Engineer: An arginine in one of the target's loops meets both backbone and side chain of the starting 86-residue minibinder. The target is a transcriptional repressor from Rubrobacteraceae, possibly just one domain.

Target sequence: MPQDSKHIVSERLKSAGLRVTPQRRAVLGAFRGGESGHLTADEVFEVARRELPELARATVYNSLAELVRVGLLRTVEGLGAVRYDPNLDPEHHHFRCLNCGRLYDVRPEGMEGLRLPDAGFGVKRTVVLFEGICGRCSERNL

Starting binder: MSRRRVRELEREFLRVLRKIWDPDDVEIARRIIERMERADREEARRLAERFLELMYEDLEDELDNEDVREALRLAERLFEAIVEAQ

Folding the sequences together gives this model.
């Protein structure tokens, strides 16, 4: 079980054409714990430093940018800071609560028919963010 | 002799490592080596063992690469020399 998680990180790096290195393994590995898949760069740095104390903060920022560029992470705008999401499922999108700031993973219905009119755009990816008040916050306002 | 040998091995190791790792990872390696050089023998041995394990975890699937094999060989020689010098 724990060994599978470390092996999975190395396999993801290789499949993206990246050599496995200490910084890359530490940064991508910060998402292994299953806690939150929506970490800020500072949160990634704090988790990764536990495994690799010699890691510099600037290295984390550069590594996160690289991992987004190669498609191993995606960015999600949260309240106050950009967050990084290792979940690459194309049907996976987000709801952001404007009151508490939580990001929820959601799978919207009806996405299959979503198209742009014939406007000369080459759409490569669709990202949906719902904003509003989450159920927890709505219950408190009742 | 030991110090001069360690410096020569370290320079050669980092030169080869730059062929296979990005500058930031080479800097991490350099910092670990500095910690080994400042530590007593027991701590230097622990750091050396940790770093070798890290290198093998990251590189063992690339052992058909001559530079990877050379980096691992040089690391083993370097770390042994550092520990003996403490």
């Amino acid at each position: 079980m724990p060994q599978d998680s470390k092996h999975i990180v190395s396999e993801r790096l290789k499949s993206a054409g990246l050599r496995v290195t200490p910084q890359r393994r530490a940064v991508l590995g910060a998402f292994r714990g299953g806690e939150s898949g929506h970490l800020t760069a500072d949160e990634v740095f704090e988790v990764a430093r536990r495994e690799l104390p010699e890691l510099a903060r600037a290295t984390v920022y550069n590594s996160l940018a690289e991992l987004v560029r190669v498609g191993l992470l995606r960015t999600v705008e949260g309240l106050g800071a950009v967050r990084y999401d290792p979940n690459l499922d194309p049907e996976h999108h987000h709801f952001r609560c404007l009151n508490c700031g939580r990001l929820y993973d959601v799978r919207p219905e009806g996405m299959e028919g979503l198209r742009l009119p014939d406007a000369g755009f080459g759409v490569k990816r669709t990202v949906v963010l719902f904003e509003g008040i989450c159920g927890r916050c709505s219950e408190r306002n009742l | 002799m030991s110090r001069r040998r360690v410096r020569e091995l370290e320079r050669e190791f980092l030169r080869v490592l730059r062929k296979i790792w990005d500058p930031d990872d080479v800097e991490i390696a350099r910092r670990i080596i500095e910690r080994m050089e400042r530590a007593d023998r027991e701590e230097a041995r622990r750091l050396a063992e940790r770093f070798l394990e890290l290198m093998y975890e990251d590189l063992e699937d690339e052992l058909d690469n001559e530079d990877v094999r050379e980096a691992l060989r040089l690391a083993e020689r370097l770390f042994e020399a550092i520990v003996e010098a403490q």

Analyst: That is target Arg19, which begins a stretch running through Thr21 and Pro22 to Arg25. Further along the site lies target Glu54. Every structure and outcome here is a computed prediction, with no assay behind it.

Engineer: The first trial combines W21F and A81L. Binder Trp21 rests against target Thr21 and Pro22, while Ala81 has no steady target contact. Is affinity likely to rise or fall?

Analyst: Likely neither, so the starting design remains the parent, our running best. Phe21 keeps those contacts and reaches target Arg19, Leu81 stays off the interface, and binder Glu60 pairs with target Lys14. A smaller aromatic ring seems adequate here.

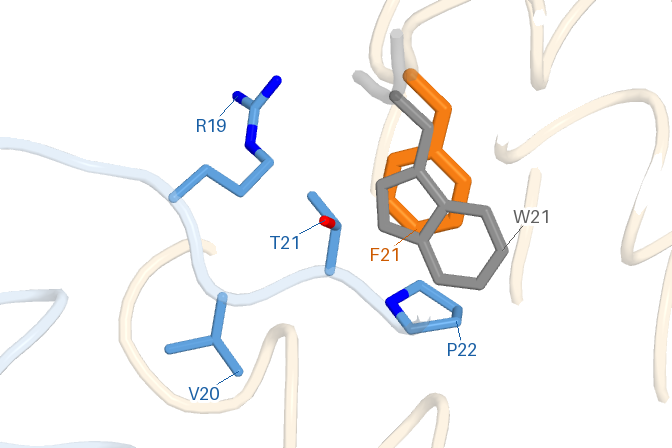
W21F beside target Arg19, Val20, Thr21 and Pro22, with the old side chain gray, the new one orange and target residues blue. Only one of the repeated predictions is pictured each time, with dashes for its possible hydrogen bonds; the text goes by what most predictions agree on, which may be fewer bonds.

Engineer: In N65D, the old loop asparagine only grazes target Arg19. Beneficial, detrimental or neutral?

Analyst: Predicted beneficial, and it becomes the parent. Asp65 forms a salt bridge with Arg19, probably because it adds a complementary charge with almost no change in shape.

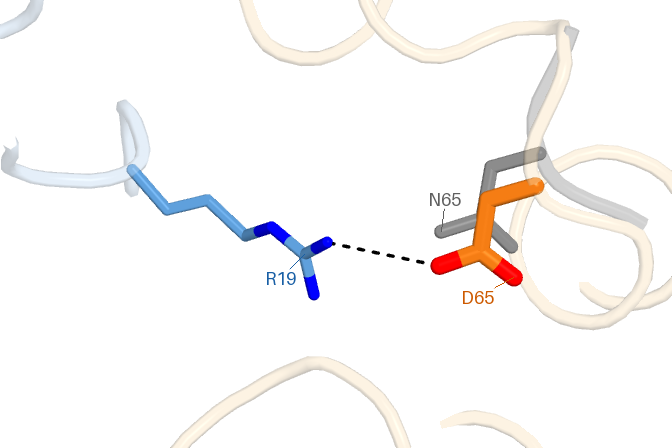
N65D with target Arg19.

Engineer: E37R and M55L change helix residues that have no lasting target contact. What is the effect on affinity?

Analyst: Predicted affinity decreases, so the parent stays. Neither new residue engages the target, and binder Asp58 even gains contact with target Thr21. The contacts don't explain the loss.

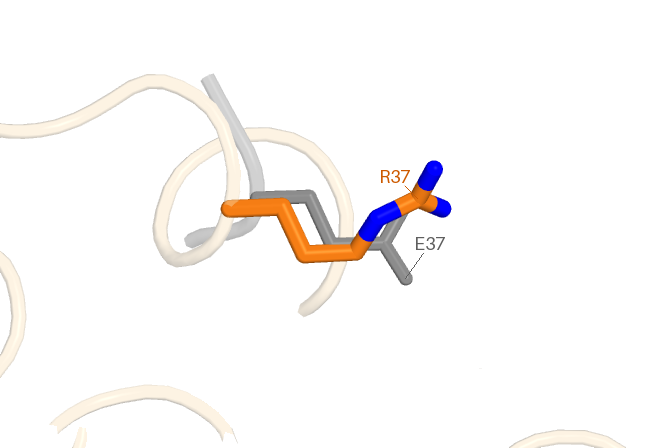
E37R, with no target residue near enough to draw.

Engineer: E62M and D65N replace binder acids that both form salt bridges with target Arg19. Gain or loss?

Analyst: Likely a large loss, and both are dropped. The variant has no reliably predicted binding position. Removing both charges plausibly leaves Arg19 without an anchor, though this trial cannot divide the blame.

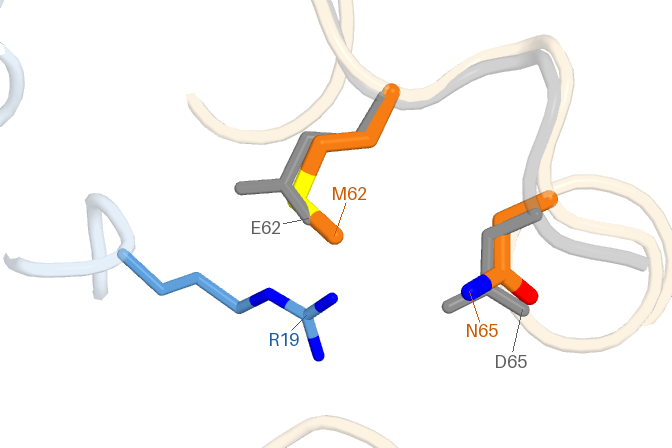
E62M and D65N near target Arg19, with the variant laid onto the earlier design's pose.

Engineer: L54M and D58L sit in binder helix 3. Leu54 brushes target Arg25, while Asp58 lies against target Val20 and pairs with Arg25. Which label fits?

Analyst: Beneficial, by prediction, and both carry forward. Met54 reaches target Pro22 and Leu52, and Leu58 covers target Val20, Thr21, Pro22 and Arg25. Binder Glu57 now forms salt bridges with target Lys6 and Arg25. The pair probably adds nonpolar burial while Glu57 takes over the charge pairing.

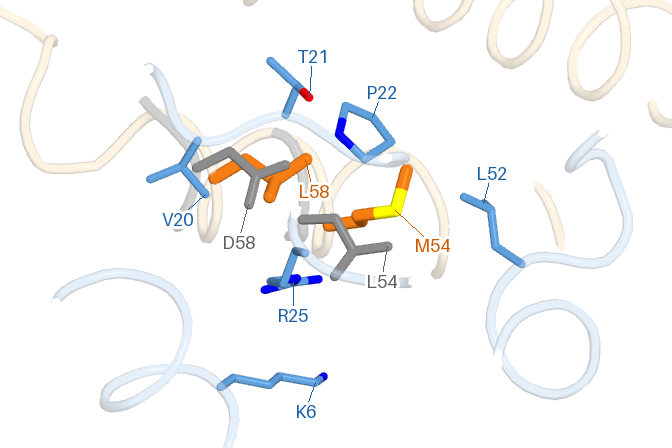
D58L and L54M with target Lys6, Val20, Thr21, Pro22, Arg25 and Leu52.

Engineer: E57W replaces that glutamate between target Lys6 and Arg25. How does affinity respond?

Analyst: Computed affinity falls sharply, so Glu57 stays. No dependable arrangement of the complex emerges. A bulky, neutral ring presumably cannot stand in for an acid between positive side chains.

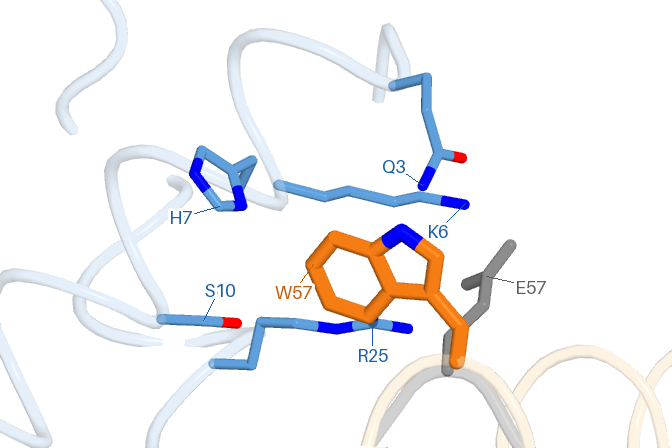
E57W laid onto the earlier design's pose, with target Gln3, Lys6, His7, Ser10 and Arg25.

Engineer: Take M54W, where the methionine nestles against target Pro22 and Leu52. Does it gain or lose affinity?

Analyst: It likely loses a great deal, and Met54 is kept. Tryptophan touches the same residues, but binder Asp25 loses packing with target Thr21, as does binder Arg35 with target Glu54. The rigid ring may push neighbouring parts of the interface out of place.

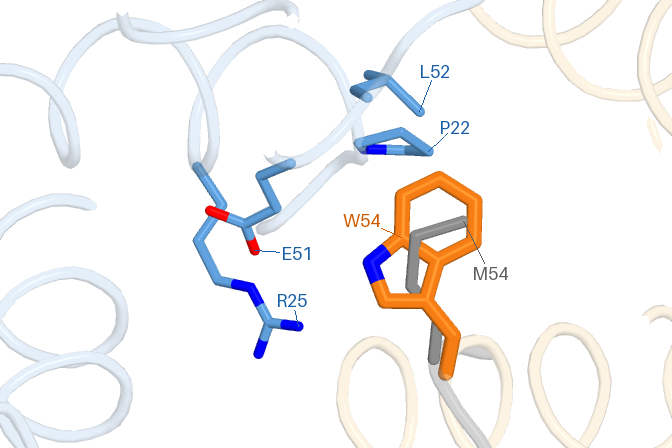
M54W with target Pro22, Arg25, Glu51 and Leu52.

Engineer: Now D22P with L59F. Binder Asp22, in a loop, forms a salt bridge with target Arg24, and Leu59 has no steady target contact. Helpful, harmful or neutral?

Analyst: Predicted helpful, making this the parent. Pro22 only skims target Thr21 and Arg24, Phe59 stays off the target, and binder Ile20 settles against target Arg19. Proline might stiffen the loop, or phenylalanine might fill the binder's core, but neither mutation is isolated.

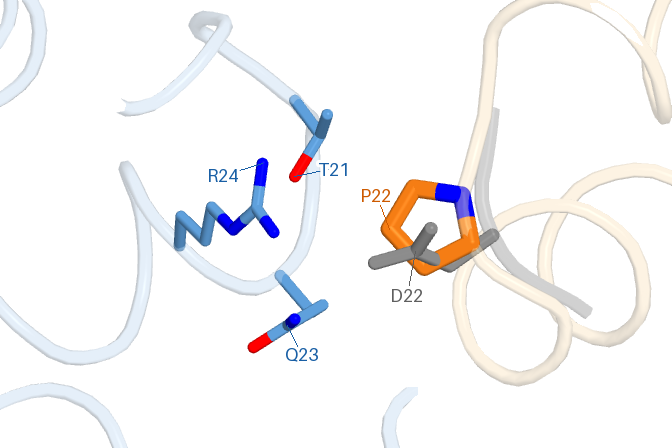
D22P with target Thr21, Gln23 and Arg24.

Engineer: E62H changes a glutamate that lies along target Arg19 and pairs with its charge. What happens to affinity?

Analyst: Modelled affinity decreases, so Glu62 remains. His62 hardly reaches Arg19. Binder Pro22 gains contact with target Thr21, but Ile20's packing and Asp65's salt bridge with Arg19 both vanish. Glu62 seems to hold the arginine in place for its other partners.

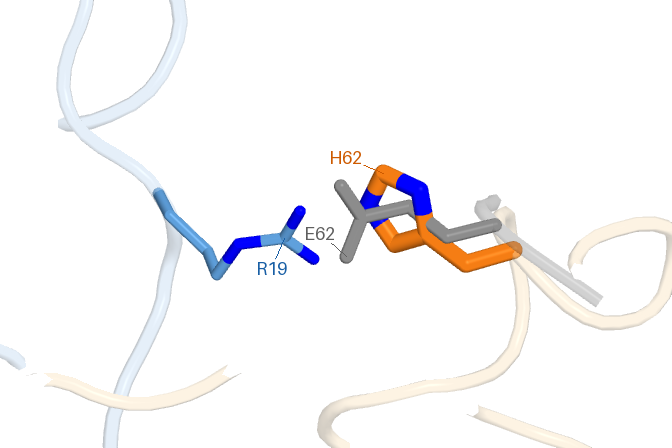
E62H with target Arg19.

Engineer: P22D and L58D restore starting residues. Binder Pro22 lightly touches target Thr21 and Arg24, and Leu58 spans target Val20, Thr21, Pro22 and Arg25. Stronger or weaker?

Analyst: Likely much weaker, and the parent stands. The aspartates recover their salt bridges with target Arg24 and Arg25, respectively. However, Asp22 sits near the like-charged target Glu66, position 58 loses target Pro22, and binder Glu57 loses its salt bridges. The restored pairings apparently cost more than they supply.

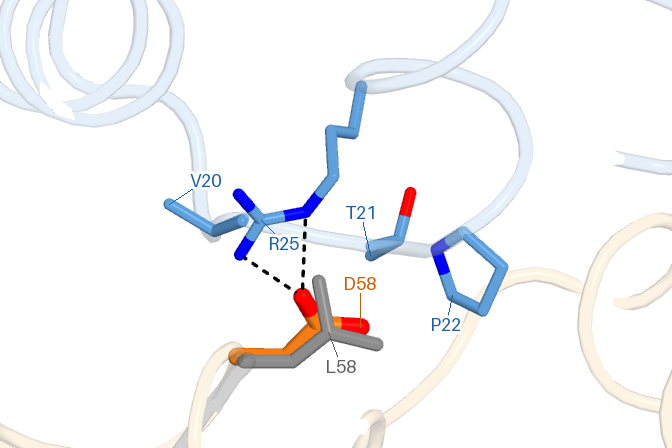
L58D with target Val20, Thr21, Pro22 and Arg25.

Engineer: In I32N, the helix 2 isoleucine leans on target Glu54. How would you label it?

Analyst: Detrimental in the prediction, so Ile32 stays. Asn32 keeps the contact and adds a hydrogen bond to Glu54, but binder Arg35 no longer lies snugly against that residue. The new bond may not repay the loss of a nonpolar, more helix-friendly side chain.

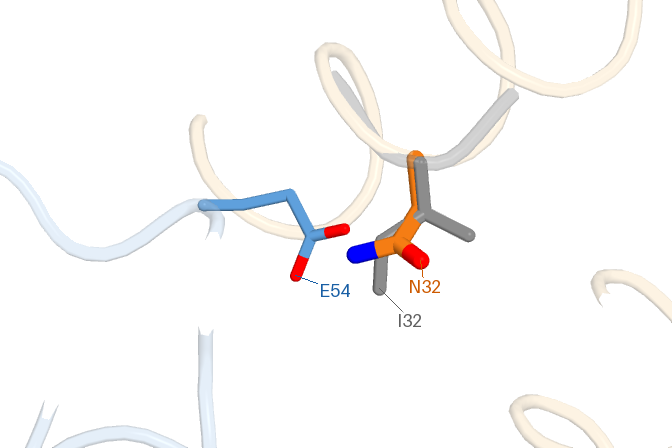
I32N with target Glu54.

Engineer: L58P changes the leucine covering target Val20, Thr21, Pro22 and Arg25. What does that do to affinity?

Analyst: Predicted affinity drops steeply, and Leu58 is retained. Of those contacts, proline keeps only Val20. Binder Phe59 reaches target Arg19, but binder Asp25 loses target Pro22 and Glu57 loses target Lys6. Proline probably covers too little surface and distorts helix 3.

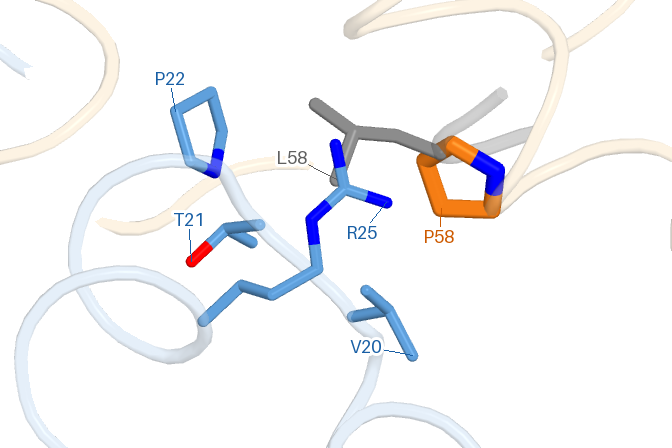
L58P with target Val20, Thr21, Pro22 and Arg25.

Engineer: Consider D24Y with D25S. Binder Asp24 touches target Thr59. Asp25 fits against target Thr21, Pro22 and Gln23, hydrogen bonding to Thr21 and the Gln23 backbone. Gain or loss?

Analyst: Likely a heavy loss, so neither is kept. Tyr24 still touches Thr59, and Ser25 hydrogen bonds to Thr21 and Gln23 but lacks the close packing. Binder Ile28 loses target Glu54, and binder Glu60 pairs with target Lys14 while nearing the like-charged Glu11. Serine may be too short, though tyrosine could share the blame.

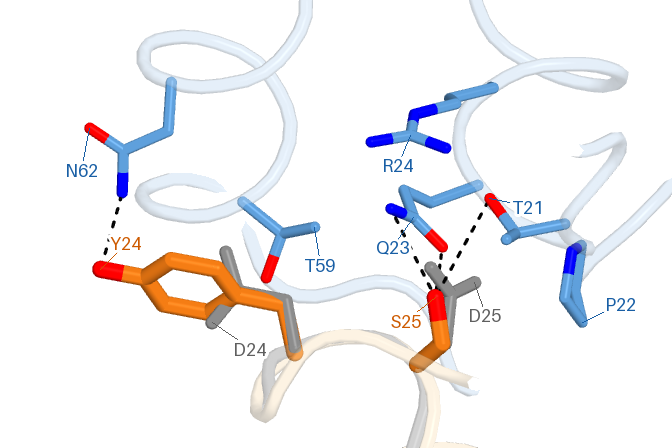
D25S and D24Y with target Thr21, Pro22, Gln23, Arg24, Thr59 and Asn62.

Engineer: What label goes to D24H with R31N? Binder Asp24 meets target Thr59, and Arg31 lies along target Glu54, hydrogen bonding to its backbone.

Analyst: Predicted detrimental, leaving the parent unchanged. His24 keeps Thr59, but Asn31 scarcely reaches Glu54, and binder Arg35 loses its packing there. Lost reach at position 31 is one plausible cause, and lost charge at 24 another.

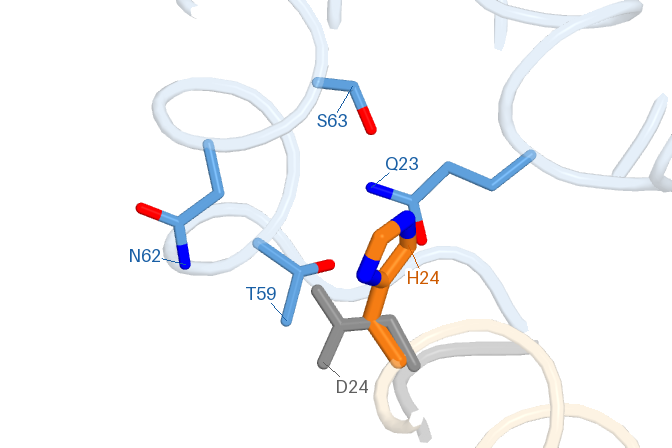
D24H with target Gln23, Thr59, Asn62 and Ser63.

Engineer: D24K alone replaces that aspartate beside target Thr59. What is the effect?

Analyst: Computed affinity decreases, so Asp24 stays. Lysine also touches Thr59, so the contacts offer no explanation. An acid may better suit the start of helix 2 or the arginine-rich target nearby, which would fit the tyrosine and histidine variants too.

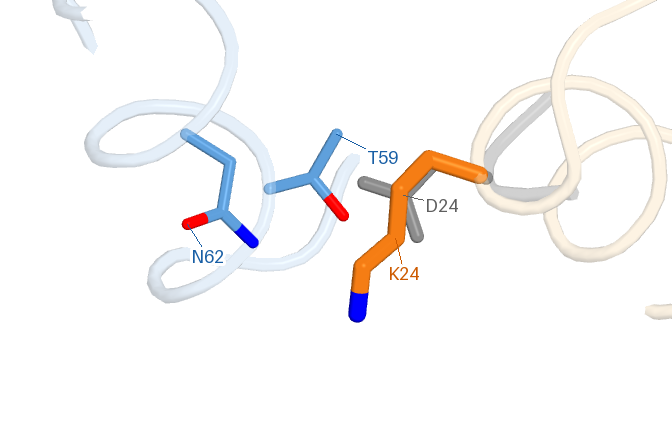
D24K with target Thr59 and Asn62.

Engineer: Then R31K with D61K. Binder Arg31 contacts target Glu54 and its backbone, while Asp61 pairs with target Lys14 but sits near Glu11. Does affinity rise or fall?

Analyst: It probably holds, and the parent is retained. Lys31 stays against Glu54 without the hydrogen bond, and Lys61 only brushes Glu11 and Lys14. A long basic residue may suffice at 31, while 61 sheds both an attraction and a repulsion.

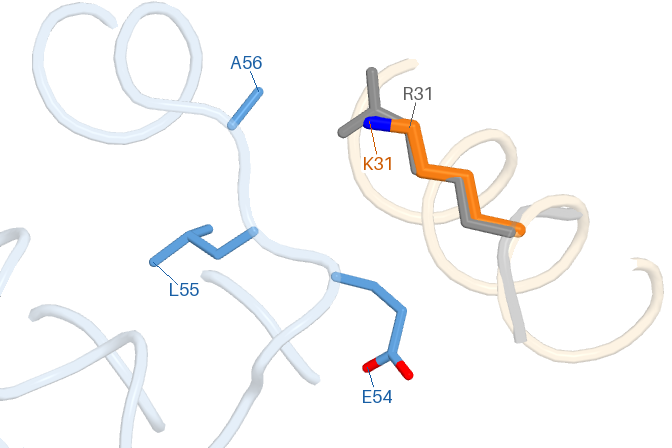
R31K with target Glu54, Leu55 and Ala56.

Engineer: W21Y changes the binder tryptophan resting on target Thr21 and Pro22. Beneficial, detrimental or neutral?

Analyst: Predicted detrimental, so Trp21 remains. Tyrosine keeps those contacts and adds target Arg19, just as phenylalanine does. Its hydroxyl may be awkward to bury, although the phenylalanine variant has a different parent and a second mutation.

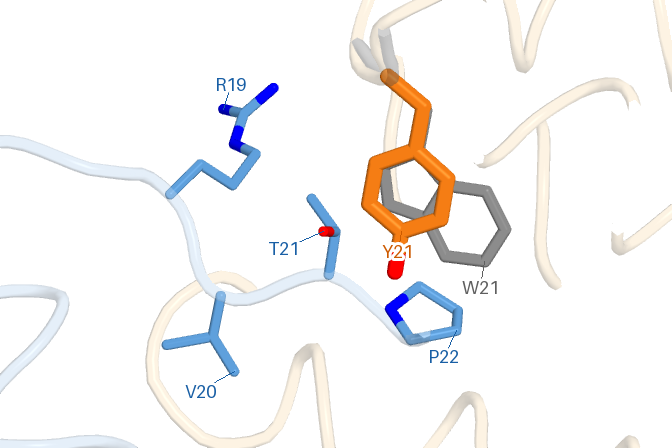
W21Y with target Arg19, Val20, Thr21 and Pro22.

Engineer: Which design comes out best overall?

Analyst: The one carrying D22P, L54M, D58L, L59F and N65D. It is predicted to bind far better than the start, with a confidently modelled interface.

Final binder: MSRRRVRELEREFLRVLRKIWPPDDVEIARRIIERMERADREEARRLAERFLEMMYELFEDELDDEDVREALRLAERLFEAIVEAQ

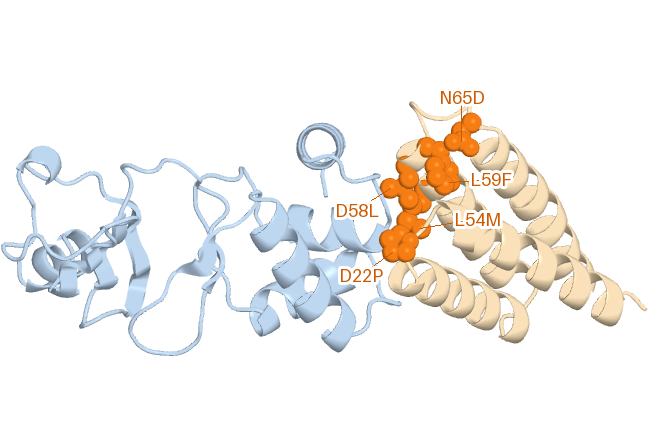
The whole final complex, with the target pale blue, the binder pale orange and side chains that differ from the start as orange spheres.

Engineer: So what does this target want from a binder?

Analyst: The predictions favor a nonpolar centre flanked by matching charges. Binder Trp21, Met54 and Leu58 surround target Pro22, while Asp25 hydrogen bonds to target Thr21 and Gln23. Acids belong at binder 62 and 65 for target Arg19, which Ile20 also holds, and at 57 for target Lys6 and Arg25. Aspartate is preferred at binder 24. Target Glu54 suits nonpolar Ile28 and Ile32, with long basic side chains at binder 31, 35 and 50. Binder Pro22 and Phe59 are favored as a pair.

The predictions argue against removing the acids facing Arg19, and against tryptophan at binder 54 or 57, proline at 58, tyrosine at 21, asparagine at 32 and lysine at 24. They also disfavor restoring aspartates at 22 and 58 together, since an extra salt bridge or hydrogen bond can come at the expense of the packing and pairing around it.